# Editing a minibinder against a Fusarium Kp4 domain protein

The target was a killer toxin Kp4 domain-containing protein from Fusarium.

Target sequence: MQITTIVATALLAAGQAVAGINCKGSSQCAGGINGAYLSSLVNLAQYVDPNRWYKNGEHIVCADRLCAFLQNTGGMPGSSIRPLLRELENHGCNKCGSIPVFFPDDNDEKSHGILTANYVLNPKCSWAVC

Starting binder: NMSREENIEFLREQIEVYQAFIKKYKKLIKKTKKAIKKAKKKKKKGDAEAAEKISRLKIILDVAKEALKQNKIALAEAQAELEAALAA

Predicted starting complex, target first:
Amino acid sequence: MQITTIVATALLAAGQAVAGINCKGSSQCAGGINGAYLSSLVNLAQYVDPNRWYKNGEHIVCADRLCAFLQNTGGMPGSSIRPLLRELENHGCNKCGSIPVFFPDDNDEKSHGILTANYVLNPKCSWAVC
Amino acid sequence: NMSREENIEFLREQIEVYQAFIKKYKKLIKKTKKAIKKAKKKKKKGDAEAAEKISRLKIILDVAKEALKQNKIALAEAQAELEAALAA
């Protein structure tokens, strides 16, 4: 007999010190993205060059019109991308969302910026690393 | 198309952005080094989560050092472009 305890729920509540993660995005996130999810971007991100330096607004990985890119950063290496996308997925975001680039140990997004997964009108690549 | 004066103002704004990130990353490097030191003390006291936290903090430290380097490069490039624009 297996009992799922409130202790596990309390640990998840303590893990809610993950301030700065949100699942917000364009109004087009629900209807403008066909067949792609955060899990699609996580899978594609395994092929990101870990040593490539990304700047703000560069499309990193795209699946349909869902792309991952940086905002308000001084740049980030490719090695940071997949772990951040996995944290968005683990948080429960379905398609769109944003995460501080130094989550969870430094969540000051005003100082360091975010990685976002969001709808884009003109993705730079299709179901690939850009 | 931007005028010469608009391009100069754009470059001055970019320089300020890079300088601000350089300051922010210098602060982050100092903060992260202190956090690693604190986590190592907790590890010696038997904190079960300390080893993983040290690993994550070392990654942040490495990323912040690279970001500092990249923003210094971008700053130097923007300063050179500004000099060229002022000389034209």
């Amino acid at each position: 007999m297996q009992i799922t305890t409130i202790v596990a729920t309390a640990l998840l509540a303590a893990g809610q010190a993950v301030a700065g993660i949100n699942c917000k995005g364009s109004s087009q996130c629900a209807g403008g993205i066909n067949g792609a999810y955060l899990s699609s971007l996580v899978n594609l991100a395994q092929y990101v060059d870990p040593n490539r330096w990304y700047k703000n607004g560069e499309h990193i990985v795209c699946a349909d019109r869902l792309c991952a890119f940086l905002q308000n950063t001084g740049g980030m290496p490719g090695s940071s991308i997949r772990p951040l996308l996995r944290e968005l997925e683990n948080h429960g975001c379905n398609k769109c969302g944003s995460i501080p680039v130094f989550f969870p140990d430094d969540n000051d997004e005003k100082s360091h910026g975010i990685l976002t997964a969001n709808y884009v009108l003109n993705p730079k690549c299709s179901w690939a690393v850009c | 198309n931007m005028s010469r004066e608009e391009n100069i103002e754009f470059l001055r704004e970019q320089i300020e952005v890079y300088q601000a990130f350089i300051k922010k990353y210098k602060k982050l490097i100092k903060k992260t080094k202190k956090a690693i030191k604190k986590a190592k003390k907790k590890k010696k006291k038997g904190d079960a989560e300390a080893a993983e936290k040290i690993s994550r903090l070392k990654i942040i430290l490495d990323v912040a050092k690279e970001a500092l380097k990249q923003n210094k490069i971008a700053l130097a490039e923007a300063q050179a472009e500004l000099e060229a624009a002022l000389a034209a």

All structures and outcomes here were computed, and none has been tested experimentally.

## Trial 1: Arg56→Asp

Arg56, on the binder's second helix, lay against the target's Asp105 and formed a salt bridge with it. With aspartate there, the design was predicted to bind far more weakly, so the starting sequence remained the template. The variant could not be placed reliably on the target, but the edit probably turned an attraction into repulsion between like charges.

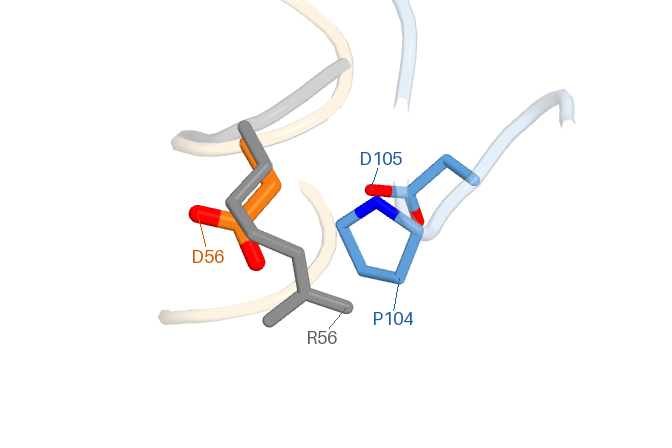
Arg56→Asp beside target Pro104 and Asp105, with the old side chain gray, the new one orange and target residues blue. Each close-up shows one of several predicted models, with close polar atoms joined by dashes; the discussion ignores those that don't recur across predictions.

## Trial 2: Arg56→Asn

The same arginine, the partner of target Asp105, next became asparagine. Predicted binding was again far weaker, with no dependable pose, and the edit was dropped. Since asparagine is neutral, repulsion alone could not explain both results. The position likely needed arginine's positive charge, its reach, or both.

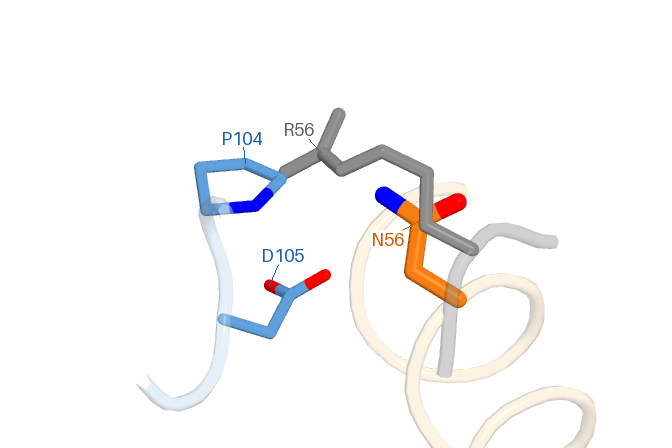
Arg56→Asn near the target's Pro104 and Asp105.

## Trial 3: Tyr25→Gln

On the binder's first helix, Tyr25 touched target Gly74 and Phe102 and hydrogen-bonded to the Gly74 backbone. The glutamine variant was predicted to bind about as tightly as the template, which kept tyrosine. Gln25 only grazed Gly74, suggesting that the ring and its hydrogen bond contributed less than their place in the interface implied.

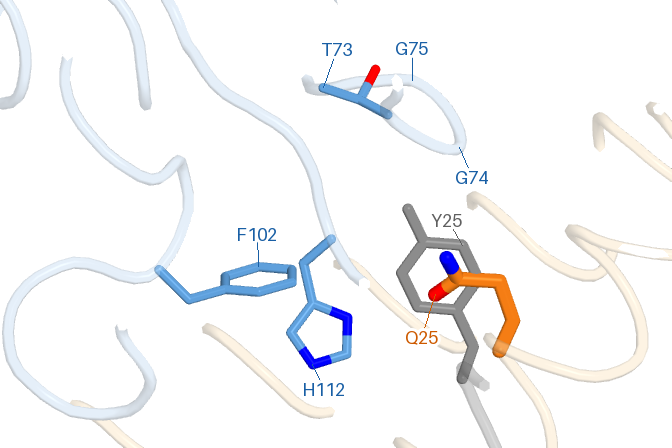
Tyr25→Gln with target Thr73, Gly74, Gly75, Phe102 and His112.

## Trial 4: Val63→Ile

Val63, on the binder's second helix, sat against a hydrophobic patch made of target Met76, Pro77 and Phe102. Isoleucine gave a design predicted to bind more tightly, and it became the template. Ile63 met the same residues. Its extra carbon probably filled the space a little better while keeping valine's compact, branched shape.

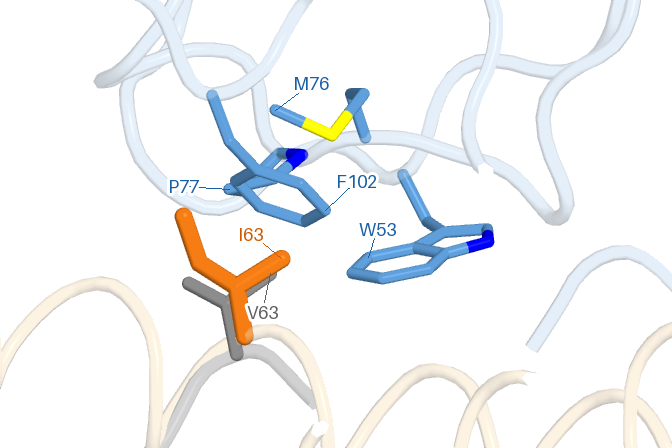
Val63→Ile among target Trp53, Met76, Pro77 and Phe102.

## Trial 5: Gln70→Met

Farther along that helix, binder Gln70 rested against target Trp53. The methionine version was predicted to bind more weakly and was set aside. Met70 still touched Trp53, so the contacts did not explain the loss. One possibility is that this position favored a side chain with a flat, polar end.

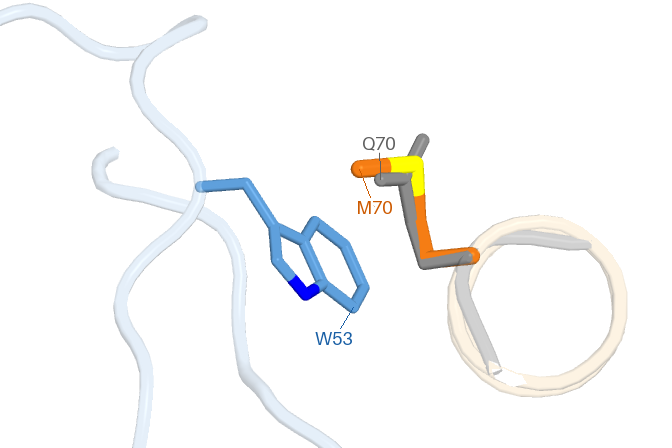
Gln70→Met next to the target's Trp53.

## Trial 6: Glu77→Leu

Binder Glu77, later in the second helix, had no consistent contact with the target. With leucine in its place, the design was predicted to bind much more weakly, and glutamate stayed. Leu77 made no lasting contact either, leaving the result unexplained at the interface. Exchanging a charge for a hydrophobic group may have affected the binder's own fold.

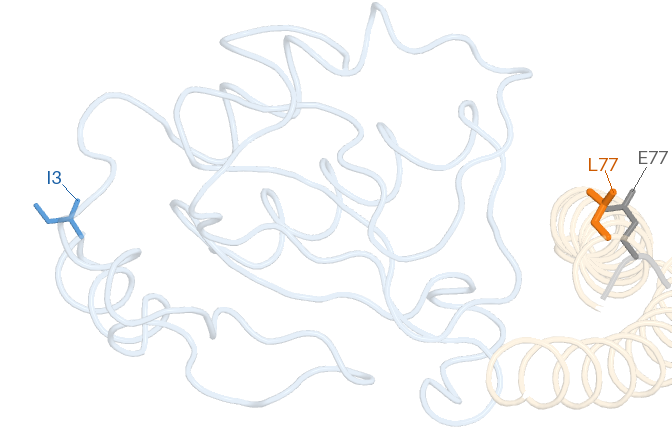
Glu77→Leu shown with target Ile3.

## Trial 7: Ala35→Arg

Ala35, on the binder's first helix, had no regular partner on the target. The arginine variant was predicted to bind more tightly, so Arg35 joined Ile63 in the template. Arg35 hydrogen-bonded to the backbone of target Asp105, while binder Ile60 lost its contact with that residue. The long side chain apparently crossed a gap that alanine could not, and its charge may have suited the acidic Asp105–Asp106 stretch, although it formed no salt bridge.

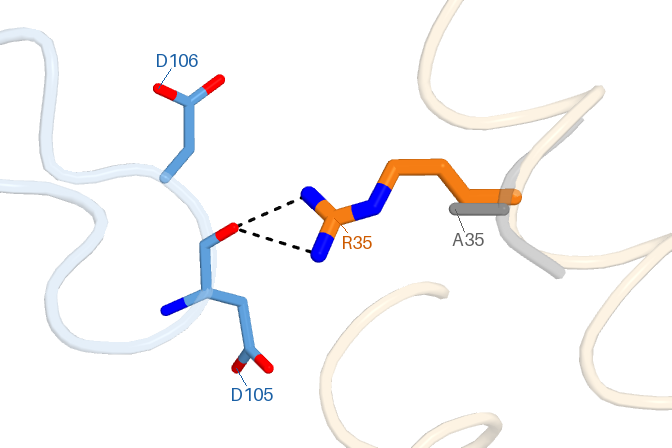
Ala35→Arg beside target Asp105 and Asp106.

## Trial 8: Ile60→Tyr

In the template, Ile60 on the second helix leaned on target Phe102. Tyrosine made predicted binding far weaker and was not kept. Yet Tyr60 touched target Phe102 and Asp105 and hydrogen-bonded to the backbones of Phe102 and Phe103. Elsewhere, binder Lys24 lost contact with target Ser111. The larger ring may have shifted how the binder sat, though the contacts alone did not account for so large a drop.

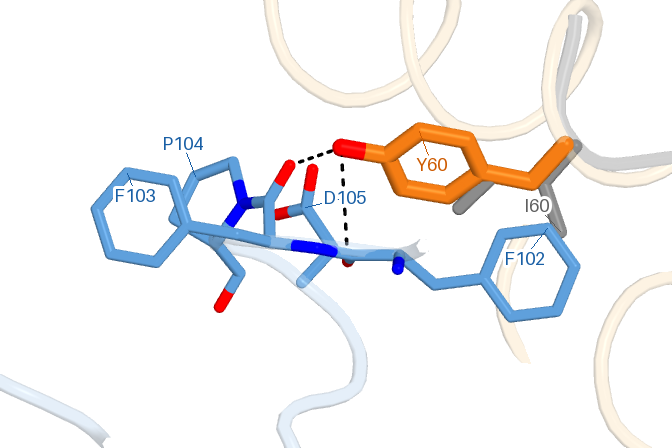
Ile60→Tyr along target Phe102, Phe103, Pro104 and Asp105.

## Trial 9: Leu28→Asp

Leu28, on the binder's first helix, contacted target Phe102 and His112. The aspartate design was predicted to bind far more weakly, leaving the template unchanged. Asp28 stayed against His112 and hydrogen-bonded to it, but no longer touched Phe102. Binder Lys31 lost its salt bridge to target Asp106, and binder Phe21 parted from target Asn72.

A new hydrogen bond from binder Lys24 to the target's Ser111 backbone did not compensate, nor did binder Ile60 regaining target Asp105. The likely cost was trading hydrophobic contact for a negative charge near an acidic loop.

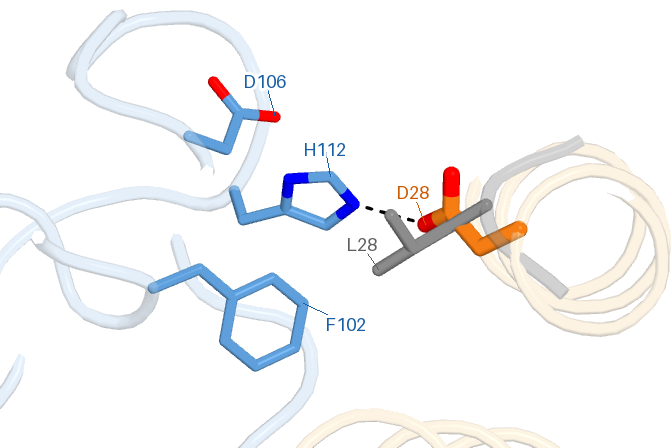
Leu28→Asp with target Phe102, Asp106 and His112.

## Trial 10: Ala67→Lys

The methyl group of Ala67, on the binder's second helix, lay against target Trp53. With lysine, the design was predicted to bind much more weakly, so alanine was retained. No trustworthy arrangement of the complex emerged. A long, charged side chain probably could not fit where the helix ran so close to the target.

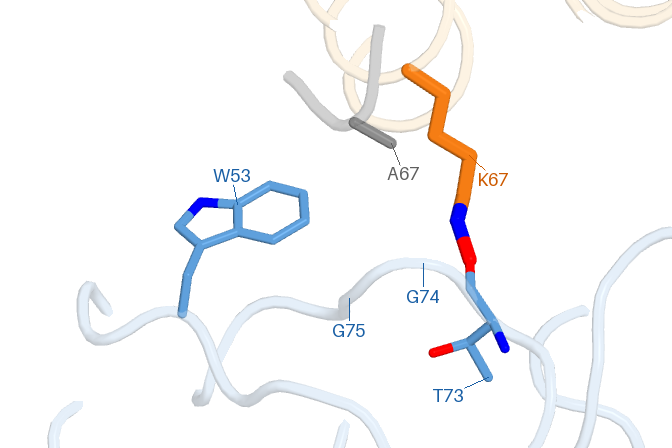
Ala67→Lys near target Trp53, Thr73, Gly74 and Gly75.

## Trial 11: Leu28→Tyr

Binder Leu28, still against target Phe102 and His112, was changed to tyrosine. Predicted binding hardly moved, and the template kept leucine. Tyr28 preserved those contacts and also reached target Asp106, forming a hydrogen bond. Binder Lys24 gained a hydrogen bond to the target's Ser111 backbone, while binder Phe21 lost target Asn72. The ring seemed to do leucine's hydrophobic job, with no net benefit from the added polar contacts.

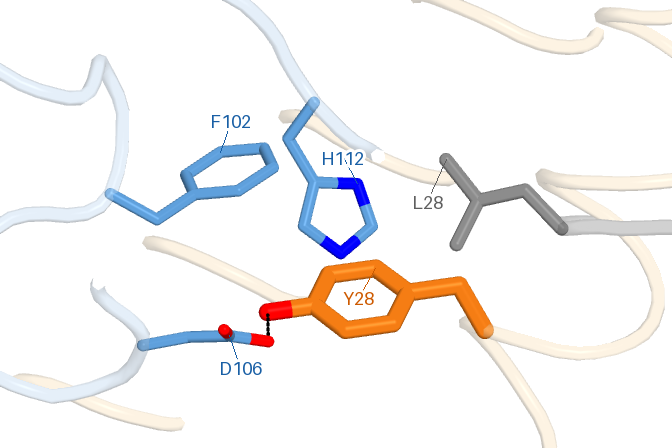
Leu28→Tyr beside the target's Phe102, Asp106 and His112.

## Trial 12: Ile63→Phe

Binder Ile63 occupied the patch formed by target Met76, Pro77 and Phe102. The phenylalanine variant was predicted to bind far more weakly and was discarded. Its pose was too uncertain for contacts to be read. Taken with valine and isoleucine, this suggested a size limit, with room for an extra carbon but not a rigid aromatic ring.

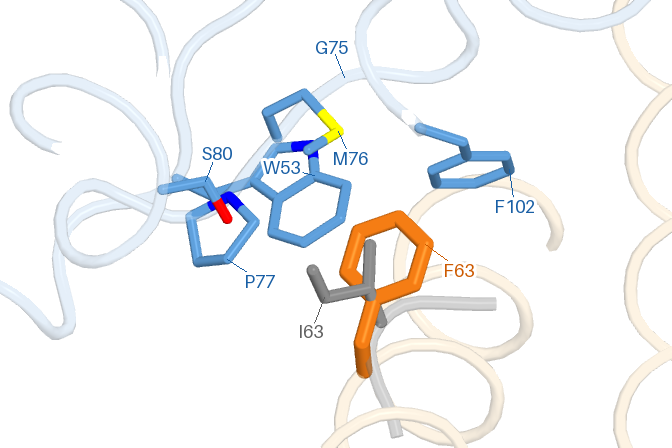
Ile63→Phe among target residues including Trp53, Met76, Pro77 and Phe102.

## Trial 13: Arg35→Leu

Binder Arg35 donated a hydrogen bond to the backbone of target Asp105. Replacing it with leucine gave a design predicted to bind more weakly, so arginine stayed. Leu35 found no stable partner on the target, although binder Ile60 touched Asp105 again. Neither alanine nor leucine has a side chain that can hydrogen-bond, which supported the idea that arginine helped through its long reach and polar tip.

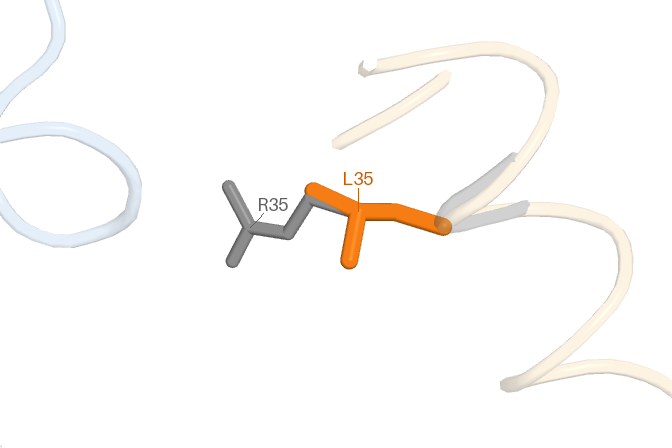
Arg35→Leu on the binder, with no target residue near enough to show.

## Trial 14: Leu28→Phe

This edit put phenylalanine where binder Leu28 met target Phe102 and His112. The variant was predicted to bind about as well as the template and was not adopted. Phe28 held those contacts and added target Asp106. Binder Ile60 regained target Asp105, while binder Tyr25 lost its hydrogen bond to the target's Gly74 backbone. Position 28 appeared to need hydrophobic bulk without being particular about shape.

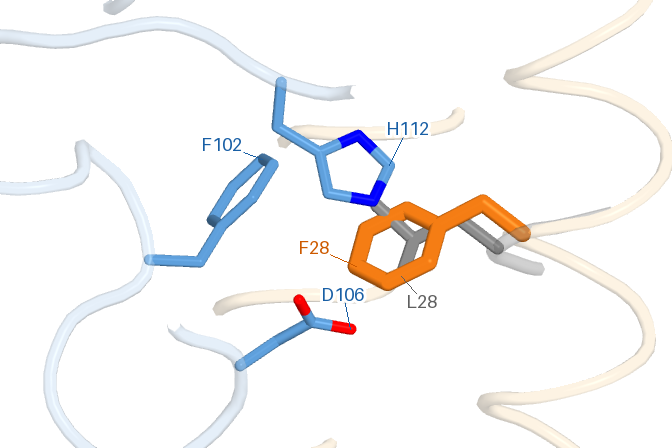
Leu28→Phe alongside target Phe102, Asp106 and His112.

## Trial 15: Gln70→His

Binder Gln70, the neighbor of target Trp53, was changed to histidine. This design was predicted to bind more tightly, and His70 was carried forward with Arg35 and Ile63. Its partner was still Trp53, so the contacts offered no direct explanation. A flat, polar imidazole may sit against the indole ring better than flexible glutamine or methionine.

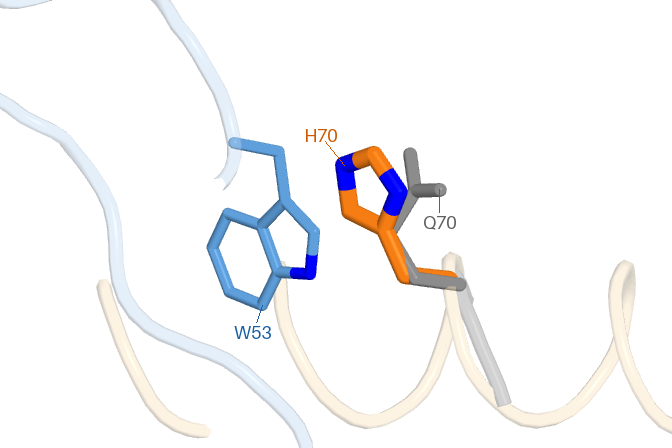
Gln70→His beside target Trp53.

## Trial 16: Glu66→Met

Glu66, a helical turn from binder His70, also touched target Trp53. Methionine left predicted binding essentially unchanged, and glutamate remained in the template. Met66 kept Trp53 and extended to target Pro77. Either side chain could probably lay its carbons against the tryptophan, with the charge mattering little.

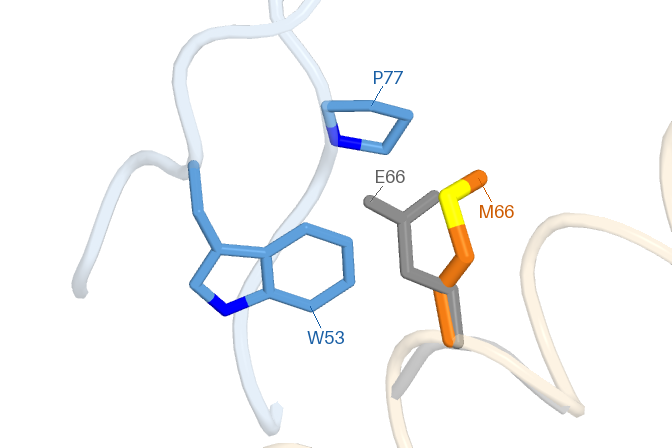
Glu66→Met with the target's Trp53 and Pro77.

## Trial 17: Lys69→Asp

Lys69, on the binder's second helix, made no persistent contact with the target. The aspartate variant was predicted to bind with similar strength, so the template stood. Asp69 did not engage the target either, though binder Arg35 now also rested against target Asp105. The charge reversal was probably tolerated because it lay outside the contact surface.

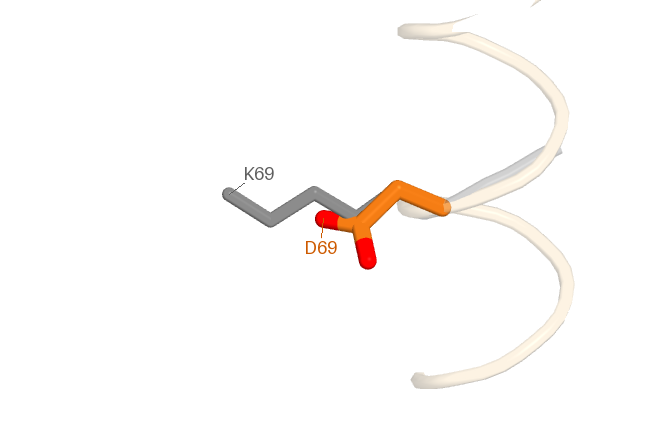
Lys69→Asp on the binder, with no target residue within drawing range.

## Trial 18: Ser55→Lys

Binder Ser55, just before Arg56, had no sustained contact with the target. With lysine, the design was predicted to bind about as tightly as before, and the edit was not kept. Lys55 also stayed out of the interface, suggesting that added positive charge did little unless it reached a partner.

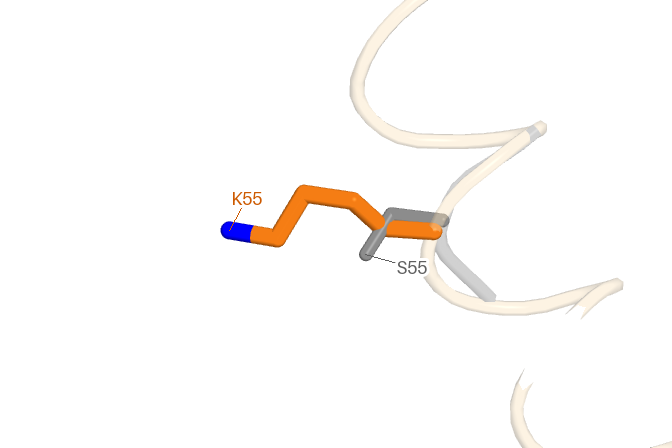
Ser55→Lys on the binder, with no target residue close enough to appear.

## The final design

The best design was the template from trial 15, carrying Ala35→Arg/Val63→Ile/Gln70→His. It was predicted to bind far more tightly than the starting binder, and its interface was modelled with confidence.

Final binder: NMSREENIEFLREQIEVYQAFIKKYKKLIKKTKKRIKKAKKKKKKGDAEAAEKISRLKIILDIAKEALKHNKIALAEAQAELEAALAA

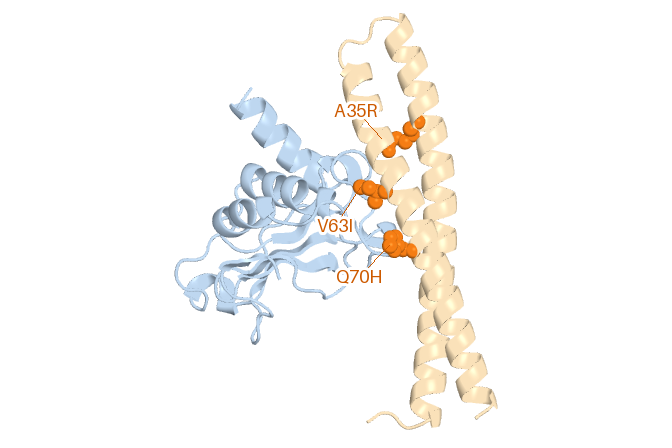
The final complex, with the target pale blue, the binder pale orange and the side chains from Ala35→Arg/Val63→Ile/Gln70→His as orange spheres.

## What this target wants from a binder

The predictions favored a closely fitted hydrophobic center. Binder position 63 did best with isoleucine against target Met76, Pro77 and Phe102. Also facing Phe102, binder position 60 preferred isoleucine to tyrosine, while position 28 accepted leucine, phenylalanine or tyrosine.

At the target's acidic Asp105–Asp106 loop, the predictions favored long, positive side chains, with binder Arg56 making a salt bridge and Arg35 reaching the backbone. Around target Trp53, they favored a small alanine at binder position 67 and histidine at 70, with glutamate or methionine at 66. Binder Phe21, Lys24, Lys31 and Asn71 also contacted the target but were never edited, so their importance remained unknown.

The changes to avoid, by these predictions, were acidic residues facing the acidic loop, loss of either arginine, large rings at binder positions 60 and 63, lysine at 67 and methionine at 70. Binder positions 25, 55 and 69 tolerated the edits tried, whereas leucine at 77 was costly even without a target contact. Side chains of suitable size and charge appeared to matter more than simply adding contacts.